# Mutating a nanobody against a MarR-type protein

The target is an HTH marR-type domain-containing protein from Corynebacterium.

Target sequence: MTQHHDETDPTKSPSDYEDAVEVARDIQPALNKLILIFQRTAEGSSLTTSQVSIMNQLRLRGPSRVSTIAQAELIRMPTASNALYQLERRGFVERHRDEEDRRGVLVALTQLGESELAIVSGQRAAALAEIMRWLEPEDLATAREMGAVISKLADVYRPTMDSE

Starting nanobody, numbered sequentially: QVQLVESGGGLVQPGGSLRLSCAASGITKDIYSSGWYRQAPGKQRELVARSYGKGSTNYADSVKGRFTISRDNDKSTVYLQMNSLKPEDTAVYYCNIIYTDEDDEDMYTSWGQGTQVTVSS

Structure prediction before any mutation:
């Protein structure tokens, strides 16, 4: 008789992964089509998808170091630095000194950045709503319940980032 | 030197209310923005509310309609009124203030040390 949980989270078994794979296979084709539709509706937007993601990270987590942003966005430091430089040139983010560590630099969303993020996020929500309005009421109610699950999938666990 | 003193946390039953305070001392110029963030065990710090003064106020969706951020400029104090509290609101709450210093005109940010809020029956 062999050990069953071994080297991984004891609450996760091989059948849990197998179930996850089956679900992922089922939804991936539709998800890919939705991503392409969303990208098309985002064309002409004042912010790229990457810029929206970085700005949302700053809104959600507050003033943050560039390294924290890079880790959260799963991008390399030079890529994060360049993206933040472009946002700063447009007045959407600013560099602040950390009062506790005055040699440290934190990046924060400006009020202009908050306003622009809200506008673009509203535009993207409206575009998605135009697609979702064709759902039957029962399906829309189900979609509302799925929101929490989608948020969990998008929120990658990063415990070391909070200490910085 | 700016110091933030947070208070008003504690143990409360579901449906109850708490008012958090963040007193800021040592600020020699205007507060640009102020906010509250929270962190539950094993989770990342998340926005609760941020205000840029008279203009915009941004709330997390999970607290809209229940929480209100406000400020008393005369006392340099930021408040968070929390109503209809739920177990998922249990966290350490942190104040964050962004301000200018008259002397060097740079923007500074300061974080409080946190105050515990526990919502439990």
């Amino acid at each position: 008789m062999t050990q069953h949980h071994d080297e991984t989270d004891p609450t996760k078994s091989p059948s849990d992964y197998e179930d996850a794979v089956e679900v992922a296979r089922d939804i991936q084709p539709a998800l890919n089509k939705l991503i392409l539709i969303f990208q098309r509706t985002a064309e002409g937007s004042s912010l790229t998808t990457s810029q929206v993601s970085i700005m949302n990270q700053l809104r959600l987590r507050g003033p943050s170091r560039v390294s924290t942003i890079a880790q959260a966005e799963l991008i390399r430091m030079p890529t994060a630095s360049n993206a933040l430089y472009q946002l700063e040139r447009r007045g959407f983010v600013e560099r602040h000194r950390d009062e506790e560590d005055r040699r440290g630099v934190l990046v924060a969303l400006t009020q202009l950045g908050e306003s622009e993020l809200a506008i673009v996020s509203g535009q993207r929500a409206a575009a998605l709503a135009e697609i979702m309005r064709w759902l039957e009421p029962e399906d829309l109610a189900t979609a509302r319940e799925m929101g929490a699950v989608i948020s969990k999938l998008a929120d990658v666990y990063r415990p070391t980032m909070d200490s910085e | 030197q700016v110091q933030l003193v947070e208070s008003g946390g504690g143990l409360v039953q579901p449906g109850g209310s708490l008012r958090l305070s963040c007193a800021a001392s040592g600020i020699t110029k205007d507060i640009y923005s102020s906010g509250w963030y929270r962190q539950a065990p094993g989770k990342q710090r998340e926005l609760v509310a941020r205000s840029y003064g008279k203009g915009s106020t941004n709330y997390a969706d999970s607290v809209k309609g229940r929480f209100t951020i406000s400020r008393d400029n005369d006392k340099s104090t930021v408040y968070l009124q929390m109503n209809s509290l739920k177990p998922e609101d249990t966290a350490v709450y942190y104040c964050n203030i962004i301000y200018t210093d008259e002397d060097d005109e740079d923007m500074y940010t300061s974080w409080g040390q946190g105050t515990q809020v526990t919502v439990s029956s």

All structures and effects here are computational predictions, and none has been confirmed by experiment.

## CDR2 and the CDR3 backbone

The first variant changes binder N to R at position 58 and T to A at position 109. N58 hydrogen-bonds to target E114, while T109 packs on target L106 and forms backbone hydrogen bonds with R97 and E99. The pair is expected to reduce affinity greatly, and no reliable pose emerges. Repulsion between the new arginine and target R59 is one possible cause.

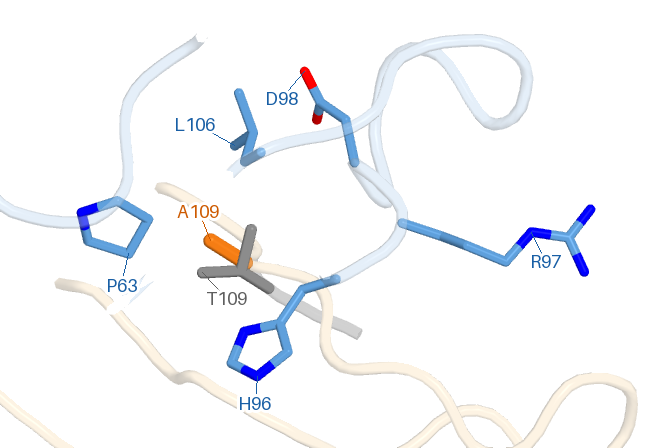
T to A at position 109, overlaid on the parent's pose near target H96, R97 and L106, with the old side chain gray, the new one orange and target residues blue. Here and below, any dashes link polar atoms that lie close in one sampled model; a bond that most other predictions lack is treated as absent in the text.

Next come Y to L at position 52 and N to W at position 96. Binder Y52 lies against target T110, Q111 and E114 and hydrogen-bonds to the L109 backbone; binder N96 touches target P63. Affinity is expected to fall sharply, with no dependable pose. Leucine may cover too little surface, or tryptophan may crowd the proline.

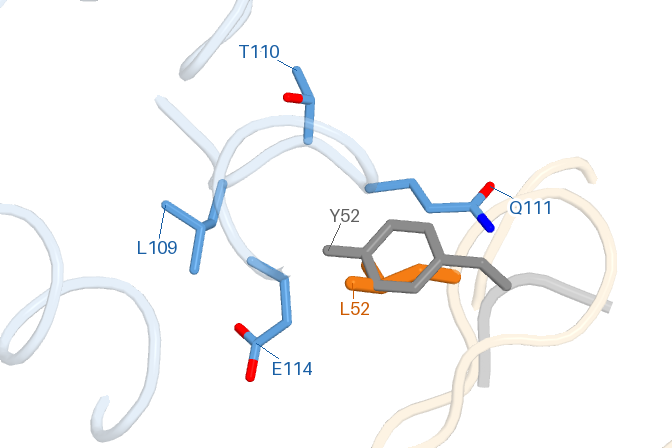
Y to L at position 52, near target L109, T110, Q111 and E114.

Another variant pairs Y to W at position 52 with S to A at position 56, where serine only grazes target Q111. It is expected to reduce affinity. The nanobody docks differently, with W52 against target Y85 and E88 and A56 against Y85 and R89. The larger ring may not suit the original site.

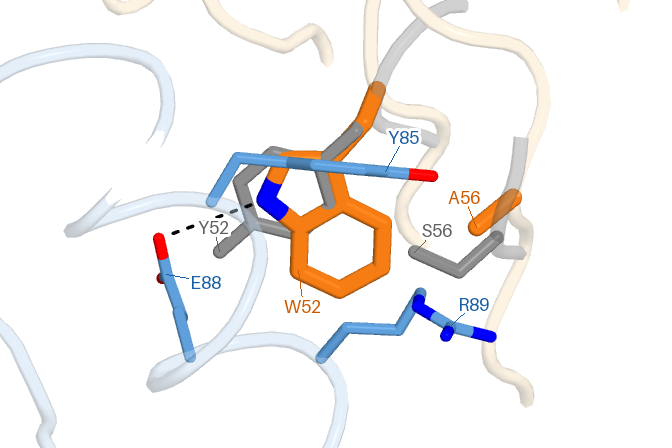
Y to W at position 52 and S to A at position 56, near target Y85, E88 and R89, with the parent overlaid on the new pose.

Y to F at position 52 removes the tyrosine's hydroxyl, and G to S at position 55 alters a residue without steady target contact. A large reduction in affinity is expected, and the pose is uncertain. The missing hydroxyl could matter, as could glycine's backbone flexibility.

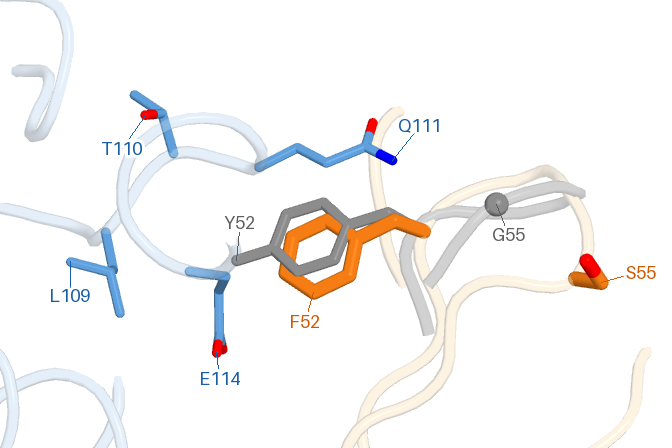
Y to F at position 52 and G to S at position 55, overlaid on the parent's pose near target L109, T110, Q111 and E114.

M to K at position 107 now accompanies T to A at position 109. Binder M107 packs on target H96 and, like T109, pairs with the R97 backbone. This variant is expected to enhance affinity and becomes the parent. Both positions keep their contacts, K107 adds a salt bridge to target E94, and binder Q44 and W111 gain hydrogen bonds. Lysine plausibly fits because its long stem packs like methionine while its tip meets an acid. Alanine is evidently tolerated, which casts suspicion on R58 in the first variant.

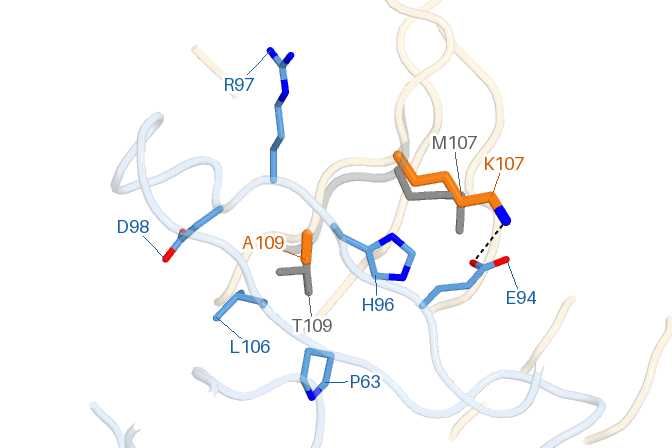
M to K at position 107 and T to A at position 109, near target E94, H96, R97 and L106.

On this parent, Y to N at position 52 joins A to W at position 109. Y52 here also hydrogen-bonds to target E114, and A109 rests on target L106. The mutations are expected to reduce affinity severely, leaving no trustworthy pose. Losing the tyrosine ring may be responsible, though tryptophan's bulk could contribute.

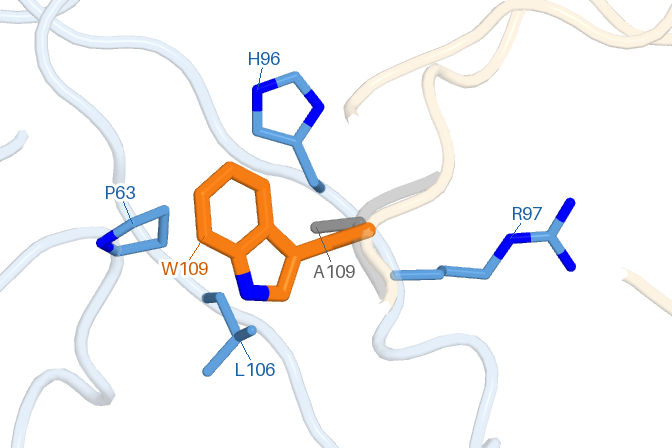
A to W at position 109, near target P63, H96, R97 and L106.

## Around target R59 and H96

The next variant carries N to D at position 58, which contacts target E114, and I to L at position 98, which packs on target H96. It is expected to enhance affinity and takes over as parent. D58 forms a salt bridge with target R59 despite the like charge of nearby E114, and L98 reaches target A108 as well as H96. Binder Y32 gains a hydrogen bond to H96, while Y52 loses its hydrogen bonds but stays packed. Charge pairing, a better hydrophobic fit or both may explain the gain.

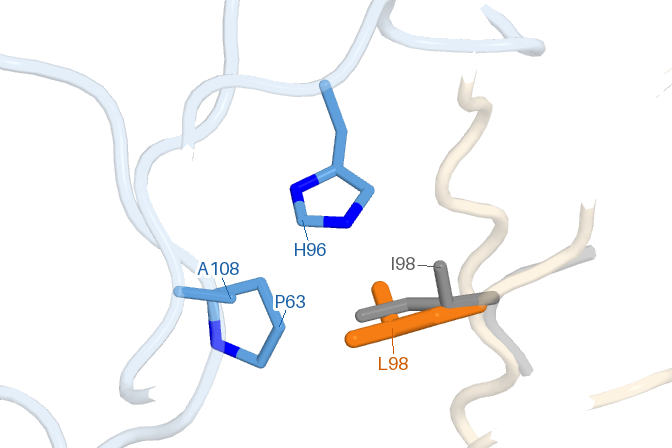
I to L at position 98, near target P63, H96 and A108.

Y to T at position 52 and L to H at position 98 replace the side chains covering target T110, Q111 and E114 and target H96 and A108, respectively. Affinity is expected to drop steeply. T52 hardly reaches Q111, and H98 hydrogen-bonds to target H96 but leaves A108. The new bond probably cannot repay the lost packing.

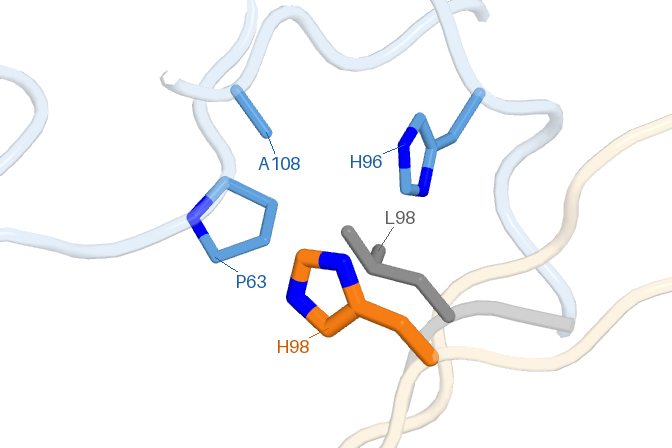
L to H at position 98, near target P63, H96 and A108.

Y to N at position 32 removes the side chain hydrogen-bonded to target H96, and Y to Q at position 108 removes a ring lying on target R97. Affinity is expected to stay about the same, so the parent is retained. N32 makes no steady contact and Q108 only brushes the target, suggesting that neither tyrosine contributes much.

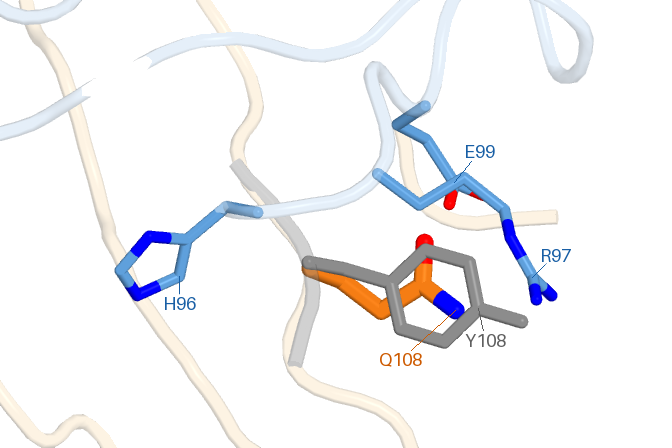
Y to Q at position 108, near target H96, R97 and E99.

Y to W at position 32 and L to Y at position 98 enlarge the residues beside target H96. This is expected to reduce affinity. Both new rings pack on H96, and Y98 also touches target P63 and A108, but binder A109 loses contact with target H96 and L106. The added bulk may displace neighboring packing.

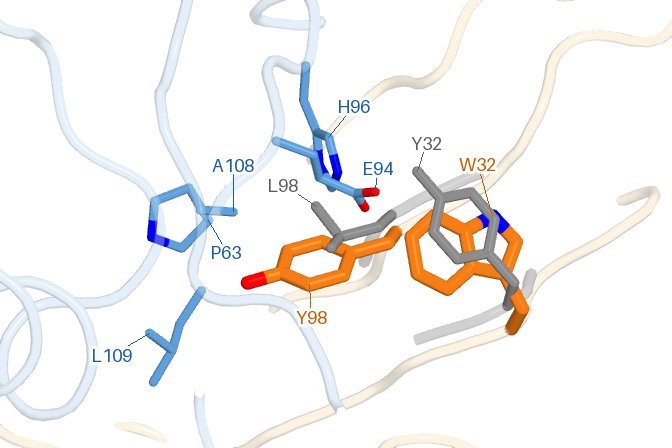
Y to W at position 32 and L to Y at position 98, near target P63, H96 and A108.

The tyrosines contacting target H96 and R97 change again, with Y to I at position 32 and Y to A at position 108. Essentially no change in affinity is expected, and the parent stays. I32 barely meets H96, while A108 of the binder still touches R97. Again, both rings appear dispensable.

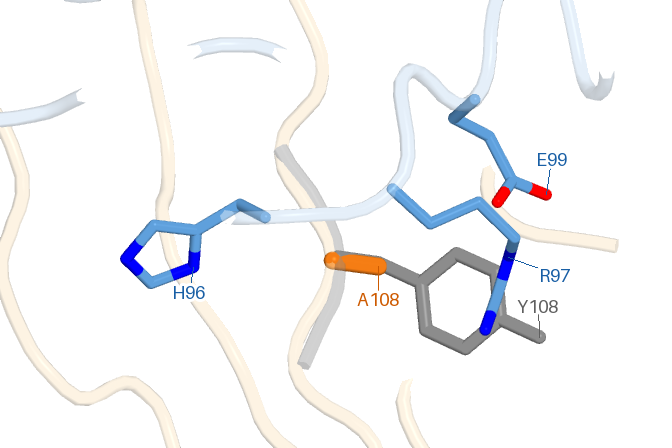
Y to A at position 108, near target H96, R97 and E99.

Y to W at position 32 returns with L to S at position 98, both bordering target H96. The variant is expected to reduce affinity substantially. The pose shifts, and neither new residue holds a steady contact. Serine is probably too small and polar to replace leucine's packing.

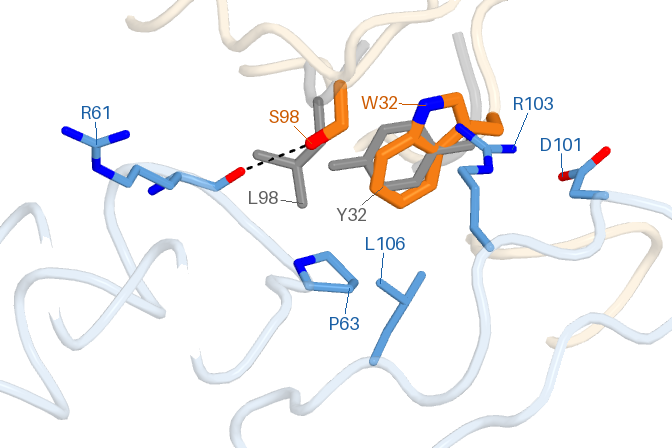
Y to W at position 32 and L to S at position 98, with target R61, P63 and L106 drawn and the parent overlaid on the new pose.

Y to F at position 52, over target T110, Q111 and E114, is combined with L to K at position 98, over target H96 and A108. A steep reduction in affinity is expected. F52 preserves the tyrosine's packing, whereas K98 leaves A108 and hydrogen-bonds to the target's L109 backbone. Putting a charge in this partly nonpolar site seems the likelier cause, although phenylalanine is not cleared.

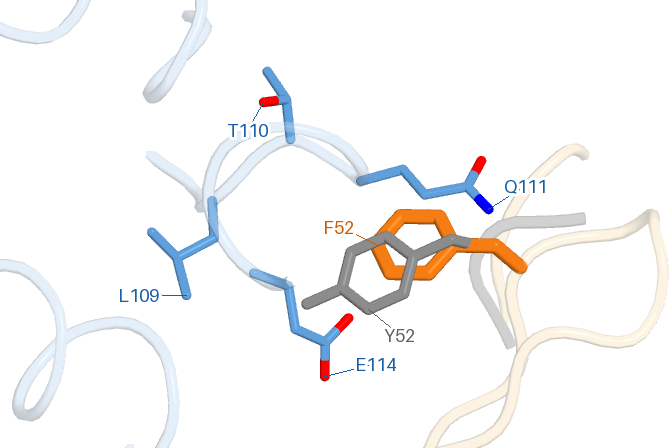
Y to F at position 52, near target T110, Q111 and E114.

## Along the target's E94 to E99 stretch and near Q111

S to A at position 33 alters a residue with no steady target contact, and D to E at position 106 lengthens one that forms a salt bridge with target R97. Together they are expected to reduce affinity greatly, and no convincing pose is found. The contacts do not explain why such mild mutations cost so much.

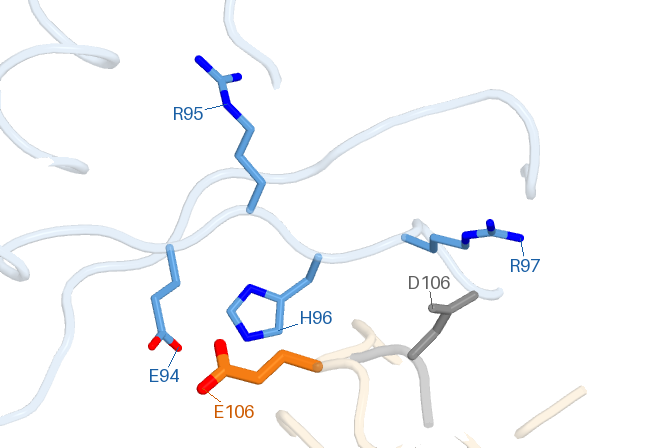
D to E at position 106, overlaid on the parent's pose near target R95, H96 and R97.

With S to E at position 56 and N to Y at position 96, the affected contacts are target Q111 and P63. Affinity is expected to decline. Both contacts persist, but binder R45 loses a hydrogen bond to the target's R61 backbone and binder L47 stops packing on L60. The tyrosine may nudge the framework aside, or the glutamate may be repelled by target E114.

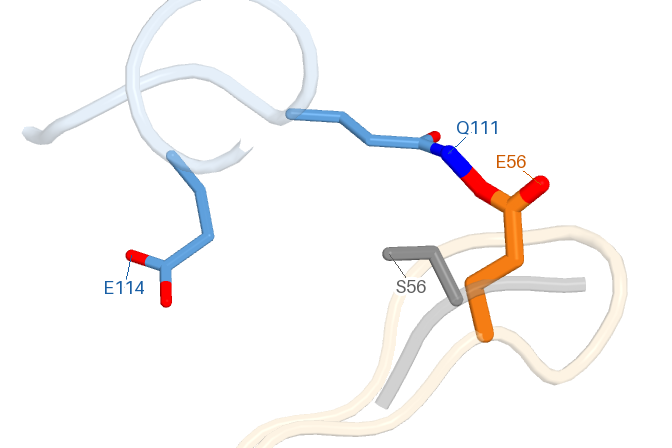
S to E at position 56, near target Q111 and E114.

D to N at position 106 neutralizes the partner of target R97, and A to Y at position 109 enlarges a residue touching target H96 and L106. Affinity is expected to remain similar, and the parent is kept. Y109 extends to target P63 and A108 and hydrogen-bonds to E94, but the salt bridges from binder positions 106 and 107 disappear. Gains and losses may cancel, and position 109 can apparently hold a ring.

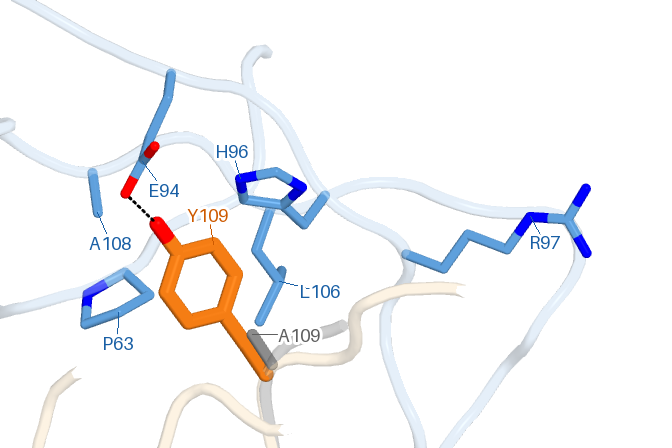
A to Y at position 109, near target P63, E94, H96, L106 and A108.

Y to W at position 52 and L to S at position 98 alter the packing around target Q111 and H96 together. This is expected to reduce affinity drastically. In a different pose, W52 occupies the target patch of P63, E94, H96 and A108, while S98 hydrogen-bonds to the target's R61 backbone. The original arrangement seems to depend on at least one of the replaced side chains.

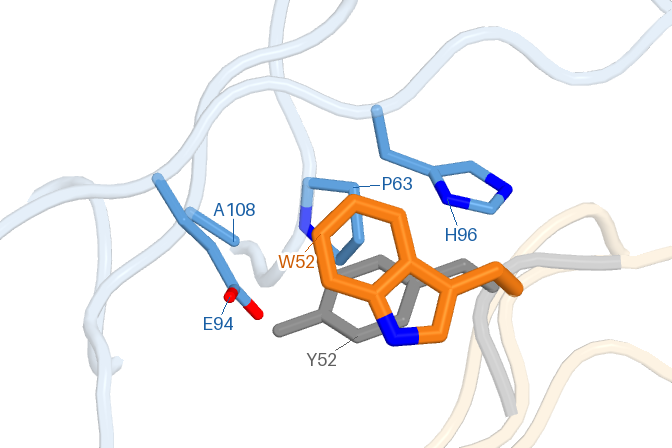
Y to W at position 52, near target P63, E94, H96 and A108, with the parent overlaid on the new pose.

L to E at position 98 comes with S to N at position 110, where serine packs on target E99. Affinity is expected to fall heavily, and no reliable pose forms. Burying an acid where leucine meets target H96 and A108 is a plausible cause, but asparagine's effect cannot be separated.

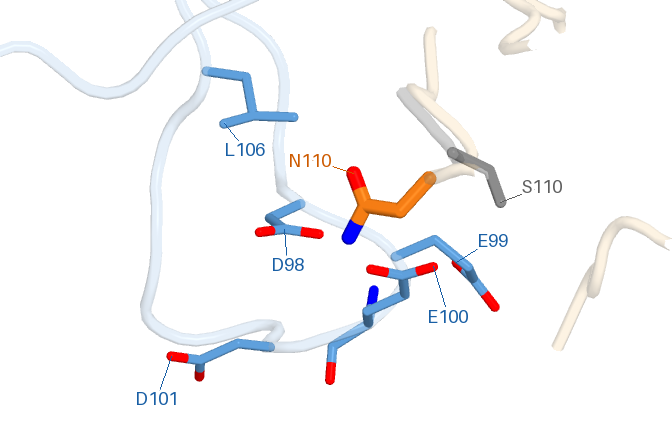
S to N at position 110, overlaid on the parent's pose near target D98, E99 and E100.

## What the target wants

The best design carries N to D at position 58, I to L at position 98, M to K at position 107 and T to A at position 109. It is expected to enhance affinity greatly over the start, and its predicted interface is confident.

Final sequence: QVQLVESGGGLVQPGGSLRLSCAASGITKDIYSSGWYRQAPGKQRELVARSYGKGSTDYADSVKGRFTISRDNDKSTVYLQMNSLKPEDTAVYYCNILYTDEDDEDKYASWGQGTQVTVSS

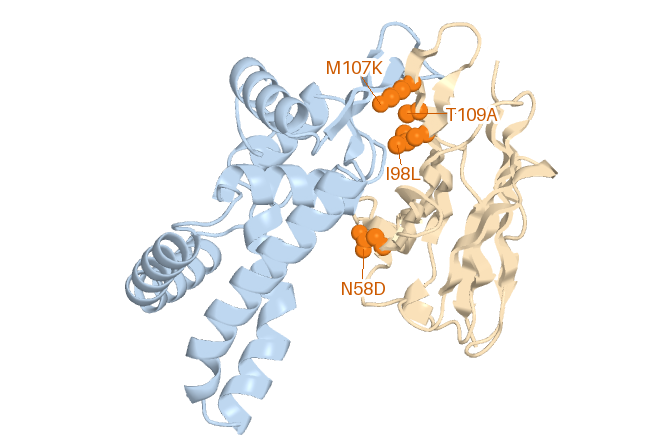
The final complex, with the target pale blue, the binder pale orange and the mutated side chains as orange spheres.

The predictions favor a CDR3 whose backbone at positions 107 and 109 pairs with target R97 and E99, while framework residues Y37, Q44 to L47 and W111 hold target R59 to P63. They also favor complementary charges: lysine at binder position 107 for target E94, and aspartate at 58 for target R59.

For packing, they favor tyrosine at position 52 and a medium-sized aliphatic residue, preferably leucine, at 98. Every variant replacing Y52 or L98 fares worse, though each carries a second mutation. Positions 32, 108 and 109 appear more forgiving.

On the same paired evidence, the predictions argue against polar, charged or aromatic residues at 98, large rings at 96 and arginine at 58.